# Mutating a minibinder against an archaeal ArsR-type protein

The target was an HTH arsR-type domain-containing protein from unclassified Candidatus Nanohaloarchaea.

Target sequence: MRQQILETVEQNPGIHFRQVQRELGCSSTTLNHHISSLNVKERNFRGYRRFYLQDISEKMERPLAALNHNVRGIMLYQMQGGISQKELVENFDLSKSTVSSHVKVMREDGVIKEEREGRSKKLFPSESAWKALNGYASQILGGASEGFIEMWG

Starting 66-residue binder: QEEEEKEIKLIFKFLTEVYKIFKKAKKEGKSLEELKKLLLELYKEFQKEYGNVEPLEKFIESFLNQ

Predicted complex (target, then binder):
């Protein structure tokens, strides 16, 4: 169990508690017991318990938490040339409120920047976003498969 | 450095296509087995055009084993 937890966190920096439970099939009591004796970092971002190995720098913790989601990474990729929230709604077939929530998380965690073009705002990846993608793209991709299966059910 | 950036773009290009297939298949009421077949077809097209890319291969293997 403990080695499986360490491997899971290594492969998914910023993974939240419930996702670890689902991957390992264990109770919250069991997971809490093992985590308390492990050398993992724990953060609370927006009410979610997020886990990292000690080699993850503090400045990457929020960006990795924001990108530990199957949709936000794809949205960030589409932002390379600038994109509006209206275009995100159209491209992802999501509600306006759902897109706004994702954009809010990405803004707060420093992975997007906004530029005004006339009366509209365009969203772009920040430098922190590119650092996260360059350093952890395989982990972000690996985590996305579980996210898609989860959404299917 | 340029090779790393190409791989990152390819990874997220692939994820974009996965997302599109996923949303369409779910809206159409397809089975998980039908989705797996569609994603395998997507991977084979990427492999034919871009060669073998380990992160994409690992993604598809993980998904097909669900």

All structures and outcomes here were predicted computationally, and none was measured in an experiment.

## Helix 1 and the flanking helices

The first trial mutated binder Phe12 to Gly and Ser62 to Lys, and predicted affinity was far higher. Phe12 had rested against target Gly73, Tyr77, Leu133 and Ile140, whereas glycine only grazed Tyr77. Removing the ring may have let helix 1 settle differently, since binder Ile8 now reached target Tyr77 and Gln80. On helix 3, the longer Lys62 lay along target Gly142 and Ser145. Either mutation could have driven the gain, and both entered the running best.

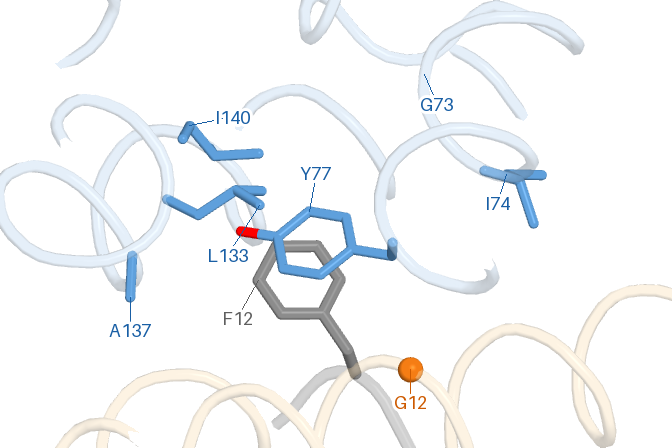
Phe12 to Gly near target Tyr77 and Leu133, with the old side chain gray, the new one orange and target residues blue. The close-ups each come from a single predicted structure, whose polar contacts are dashed; the description keeps to bonds found in a majority of the models.

Val18 to Leu with Phe22 to Lys was predicted to weaken binding. Both new side chains kept their target neighbours, and Lys22 added a hydrogen bond to the backbone of target Phe148. However, a charge beside Phe148, Met151 and Trp152 probably suited that nonpolar patch less than a ring did.

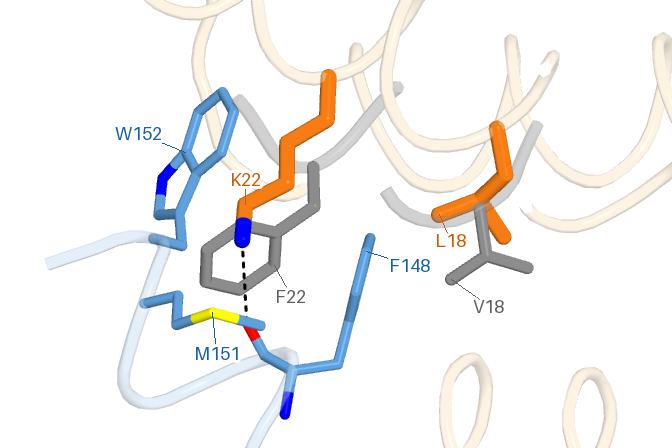
Val18 to Leu and Phe22 to Lys beside target Phe148, Met151 and Trp152.

The next trial combined Ile8 to Ala, Lys9 to Phe, Pro55 to Ser and Gln66 to Tyr, and was predicted to impair binding severely. Ile8 had touched target Tyr77, Gln80, Trp130, Leu133 and Asn134; alanine retained only Tyr77. Phe9 lost the backbone hydrogen bond to target Gln80, and Ser55 loosened from the target's Ala137 to Leu141 stretch, while Tyr66 stayed on Ile149. Lost packing was a plausible cause.

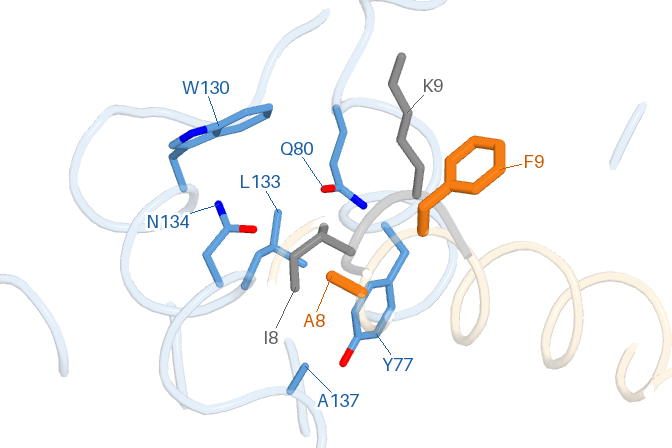
Ile8 to Ala and Lys9 to Phe near target Tyr77, Gln80 and Trp130.

Lys9 to Leu and Tyr19 to Ser together left predicted affinity about the same. Leu9 leaned on target Gln80 in place of a backbone hydrogen bond. Ser19 gave up the tyrosine's contacts with target Ile74, Phe92 and Phe148 but hydrogen-bonded to Gln78, apparently an even trade overall. The running best stood.

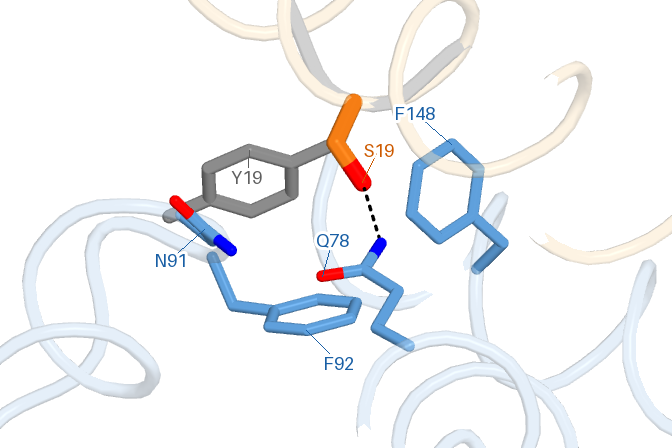
Tyr19 to Ser near target Gln78 and Phe92, with the old binder overlaid on the new pose.

With Glu4 to Gln and Leu15 to Lys, the binder was predicted to bind much more weakly. Gln4 gained a hydrogen bond to the backbone of target Asn134. Lys15 sat among target Ile74, Tyr77 and Leu141, as leucine had, and burying its charge there likely outweighed that bond.

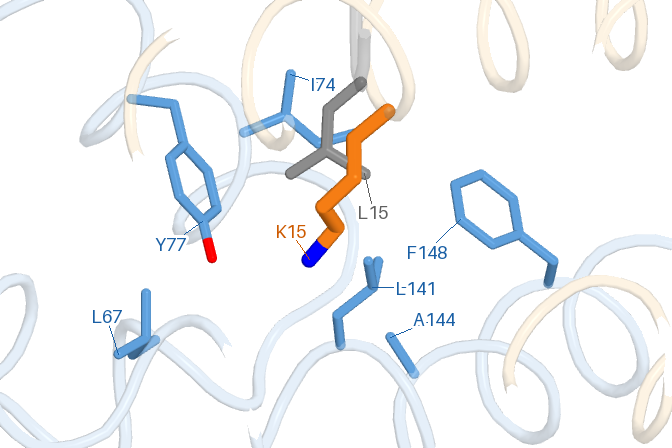
Leu15 to Lys among target Ile74, Tyr77 and Leu141.

## Around target Trp152

Leu35 to Phe, on helix 2, was predicted to be very harmful. Either side chain touched target Trp152, but binder Phe59 and Phe63 lost backbone hydrogen bonds to target Ser145. The larger ring may have crowded the binder's core and nudged helix 3.

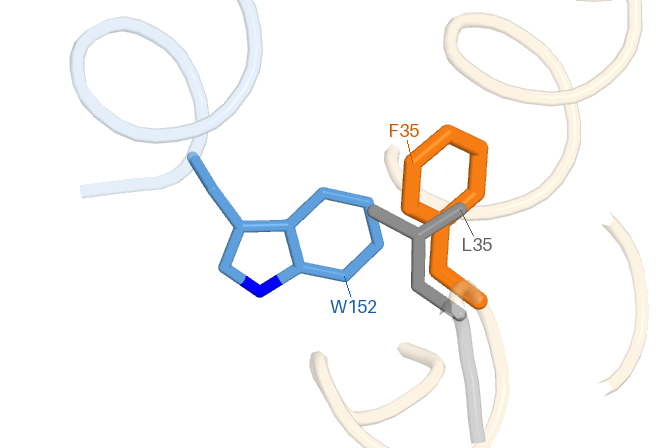
Leu35 to Phe next to target Trp152.

Lys26 to Tyr also lowered predicted affinity sharply. The lysine had lain against target Trp152 and hydrogen-bonded to the backbone of Met151, a job well suited to a flexible chain ending in an amine. The mutant could not be placed reliably, so its contacts offered no explanation.

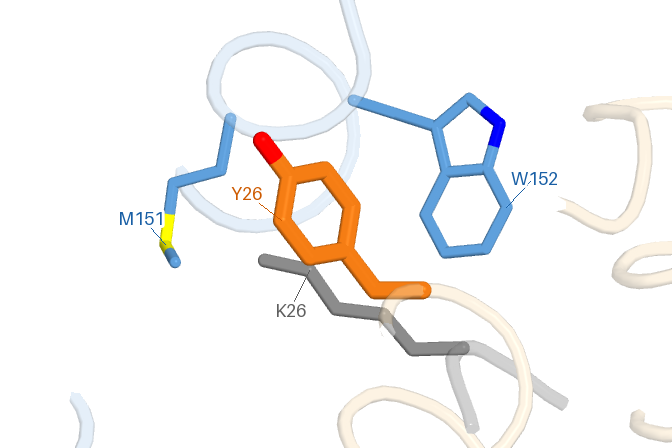
Lys26 to Tyr beside target Met151 and Trp152.

## Along the face of helix 1

Ile8 to Met, Tyr19 to Gly, Phe22 to Val and Ser31 to Thr were jointly predicted to weaken binding greatly. Met8 kept target Trp130, Leu133 and Asn134, and position 31 remained peripheral. Gly19 and Val22, though, merely brushed target Phe148 and no longer covered Phe92 or Met151. Stripping both aromatic rings probably left this surface underfilled.

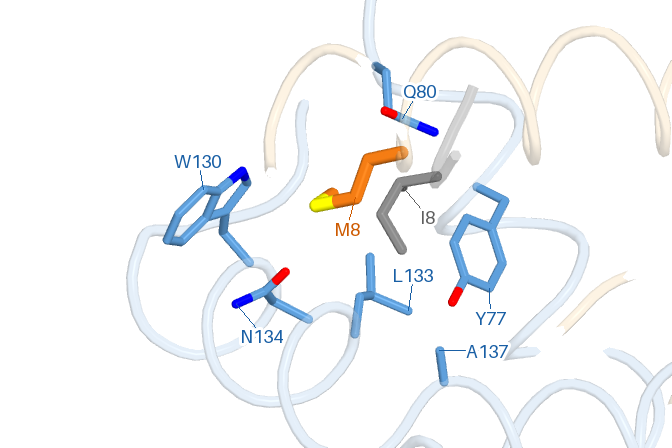
Ile8 to Met near target Trp130, Leu133 and Asn134.

For Val18 to Glu with Glu54 to Leu, predicted affinity was far lower. No trustworthy pose emerged. Val18 had sat against target Phe148, while Glu54 hardly reached Ser138, so a carboxylate facing the aromatic ring was the likelier culprit.

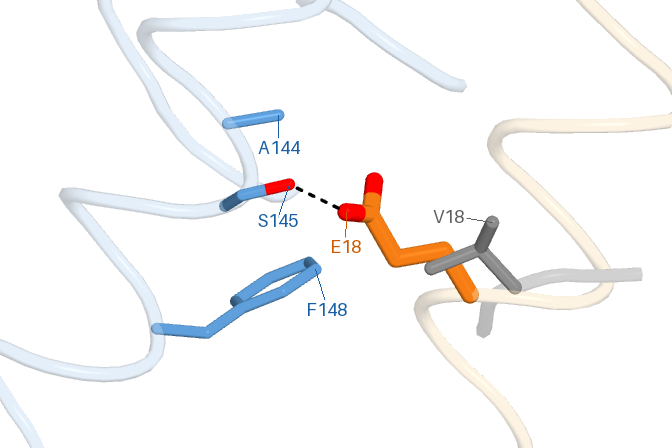
Val18 to Glu near target Ala144, Ser145 and Phe148.

A trial of Glu5 to Lys, Glu17 to Leu, Tyr19 to Gly and Phe22 to Met was predicted to impair binding. Position 5 stayed on target Trp130, and position 17 stayed clear of the interface. Gly19 again shed the tyrosine's contacts, while Met22 held target Phe148 and Trp152 but not Met151. A new salt bridge from binder Lys26 to target Asp93 apparently could not compensate.

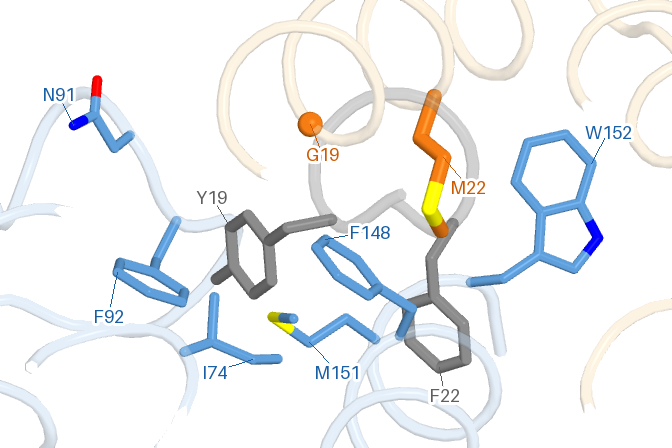
Tyr19 to Gly and Phe22 to Met near target Phe92, Phe148 and Trp152.

Ile8 to Met, Lys9 to Leu, Tyr19 to Ser and Ser31 to Thr together were predicted to strengthen binding, and all four joined the running best. Ser19 hydrogen-bonded to target Gln78 and touched Asn91 and Phe148, and Leu9 rested on Gln80. Since that pair had been neutral alone, the gain seemed to need Met8, Thr31 or both. Thr31 scarcely met the target, whereas flexible methionine may have fitted isoleucine's site better, although its partners were unchanged.

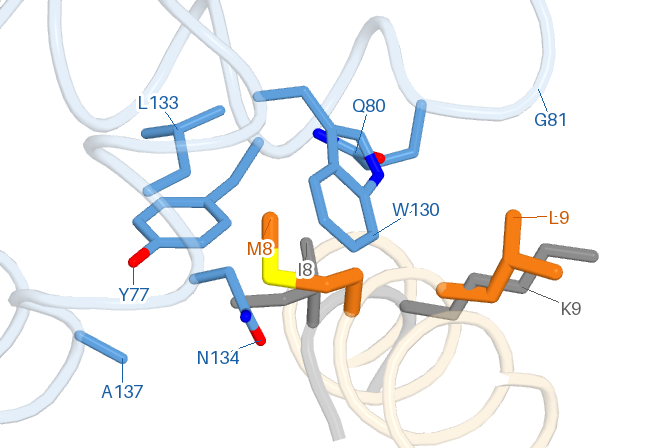
Ile8 to Met and Lys9 to Leu near target Tyr77, Gln80 and Trp130.

Ser19 to Lys with Glu54 to Gln was predicted to be very harmful. Position 54 remained marginal. Lys19 reached the backbone of target Asn91 but abandoned Gln78, and binder Leu15 and Lys23 lost hydrogen bonds to target Gln78 and Glu90. The long, charged side chain probably disturbed a network that serine had allowed.

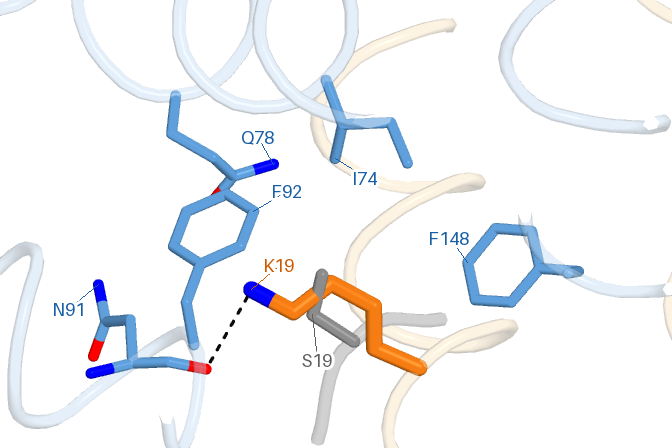
Ser19 to Lys near target Gln78, Asn91 and Phe148.

## The chain ends and neighbouring helices

After Glu3 to Leu, the binder was predicted to bind more tightly, and this became the running best. Glu3 had made no lasting contact, whereas Leu3 hydrogen-bonded through its backbone to target Asn134. Any benefit from the side chain was probably indirect, perhaps through repositioning the N-terminus.

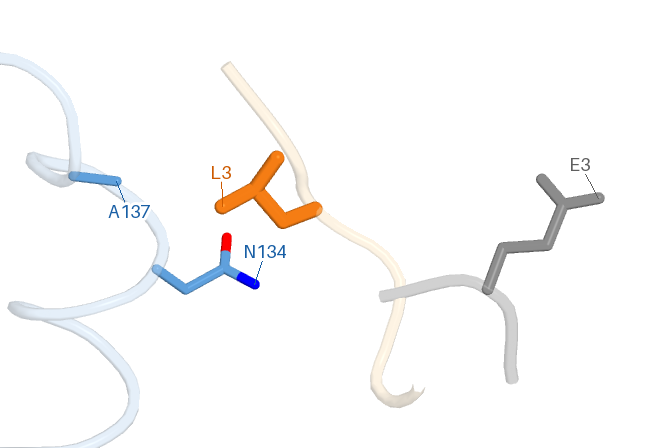
Glu3 to Leu near target Asn134 and Ala137, with the old binder overlaid on the new pose.

Gln66 to His was predicted to be harmless but brought no clear gain, so glutamine stayed. Both residues lay against target Ile149, suggesting some tolerance at the C-terminus.

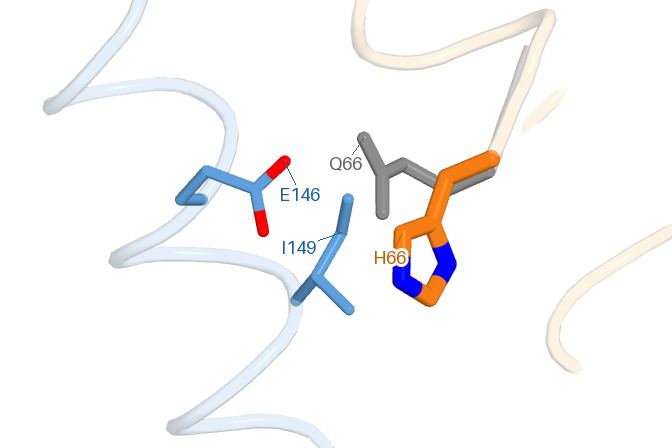
Gln66 to His beside target Glu146 and Ile149.

Gln1 to His, Leu32 to Tyr, Phe59 to Ile and Phe63 to Glu gave much lower predicted affinity. His1 lost only glancing contacts, and Tyr32 added target Ile149. Ile59 kept target Leu141 but not Ala144, Ser145 or Phe148, and Glu63 left Phe148 and Ile149, hydrogen-bonding only to Ser145. Binder Lys62 disengaged too, so helix 3 had probably depended on those rings.

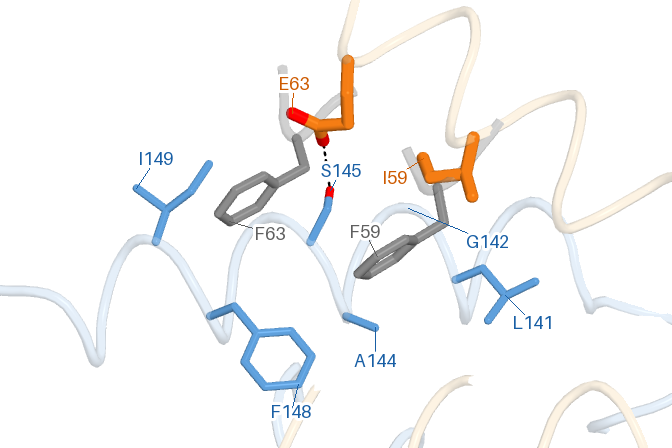
Phe59 to Ile and Phe63 to Glu along target Leu141, Ser145, Phe148 and Ile149.

Met8 to Leu was predicted to weaken binding. Leucine kept target Trp130, Leu133 and Asn134 and the backbone bond to Gln80, but no longer packed against Tyr77 or Gln80. Methionine's unbranched reach seemed to span the site better.

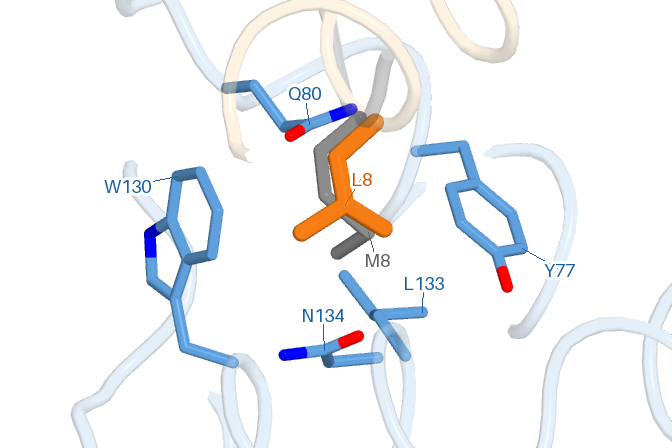
Met8 to Leu among target Tyr77, Gln80, Trp130 and Leu133.

## What the target wants

The overall best design carried Leu3, Met8, Leu9, Gly12, Ser19, Thr31 and Lys62. It was predicted to bind far more tightly than the starting binder, with a confidently modelled interface.

Final sequence: QELEEKEMLLIGKFLTEVSKIFKKAKKEGKTLEELKKLLLELYKEFQKEYGNVEPLEKFIEKFLNQ

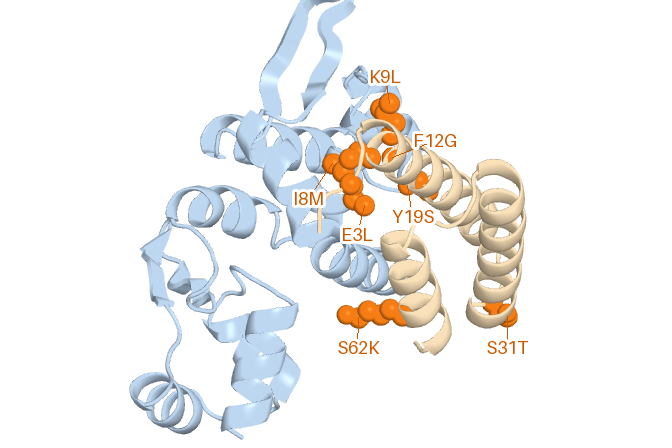
The final complex, with the target pale blue, the binder pale orange and side chains that differ from the start as orange spheres.

The predictions favor a largely nonpolar binder face. Methionine at 8 spans target Tyr77 to Trp130, and leucine at 15 meets Ile74 and Leu141. Val18 and phenylalanines at 22, 59 and 63 surround target Phe148, while Leu32 and Leu35 meet Trp152.

They also favor leucine at 3, a small serine at 19 for target Gln78, and lysines at the rim: Lys26 for target Met151 and Asp93, and Lys62 for Glu146. Glycine at 12 was favored in combination with Lys62.

The predictions argue against aromatic rings at 26 or 35 and against leucine at 8. Less certainly, because these came with other mutations, they disfavor charges at 15, 18, 19, 22 or 63, glycine at 19, and smaller side chains at 8, 22 or 59.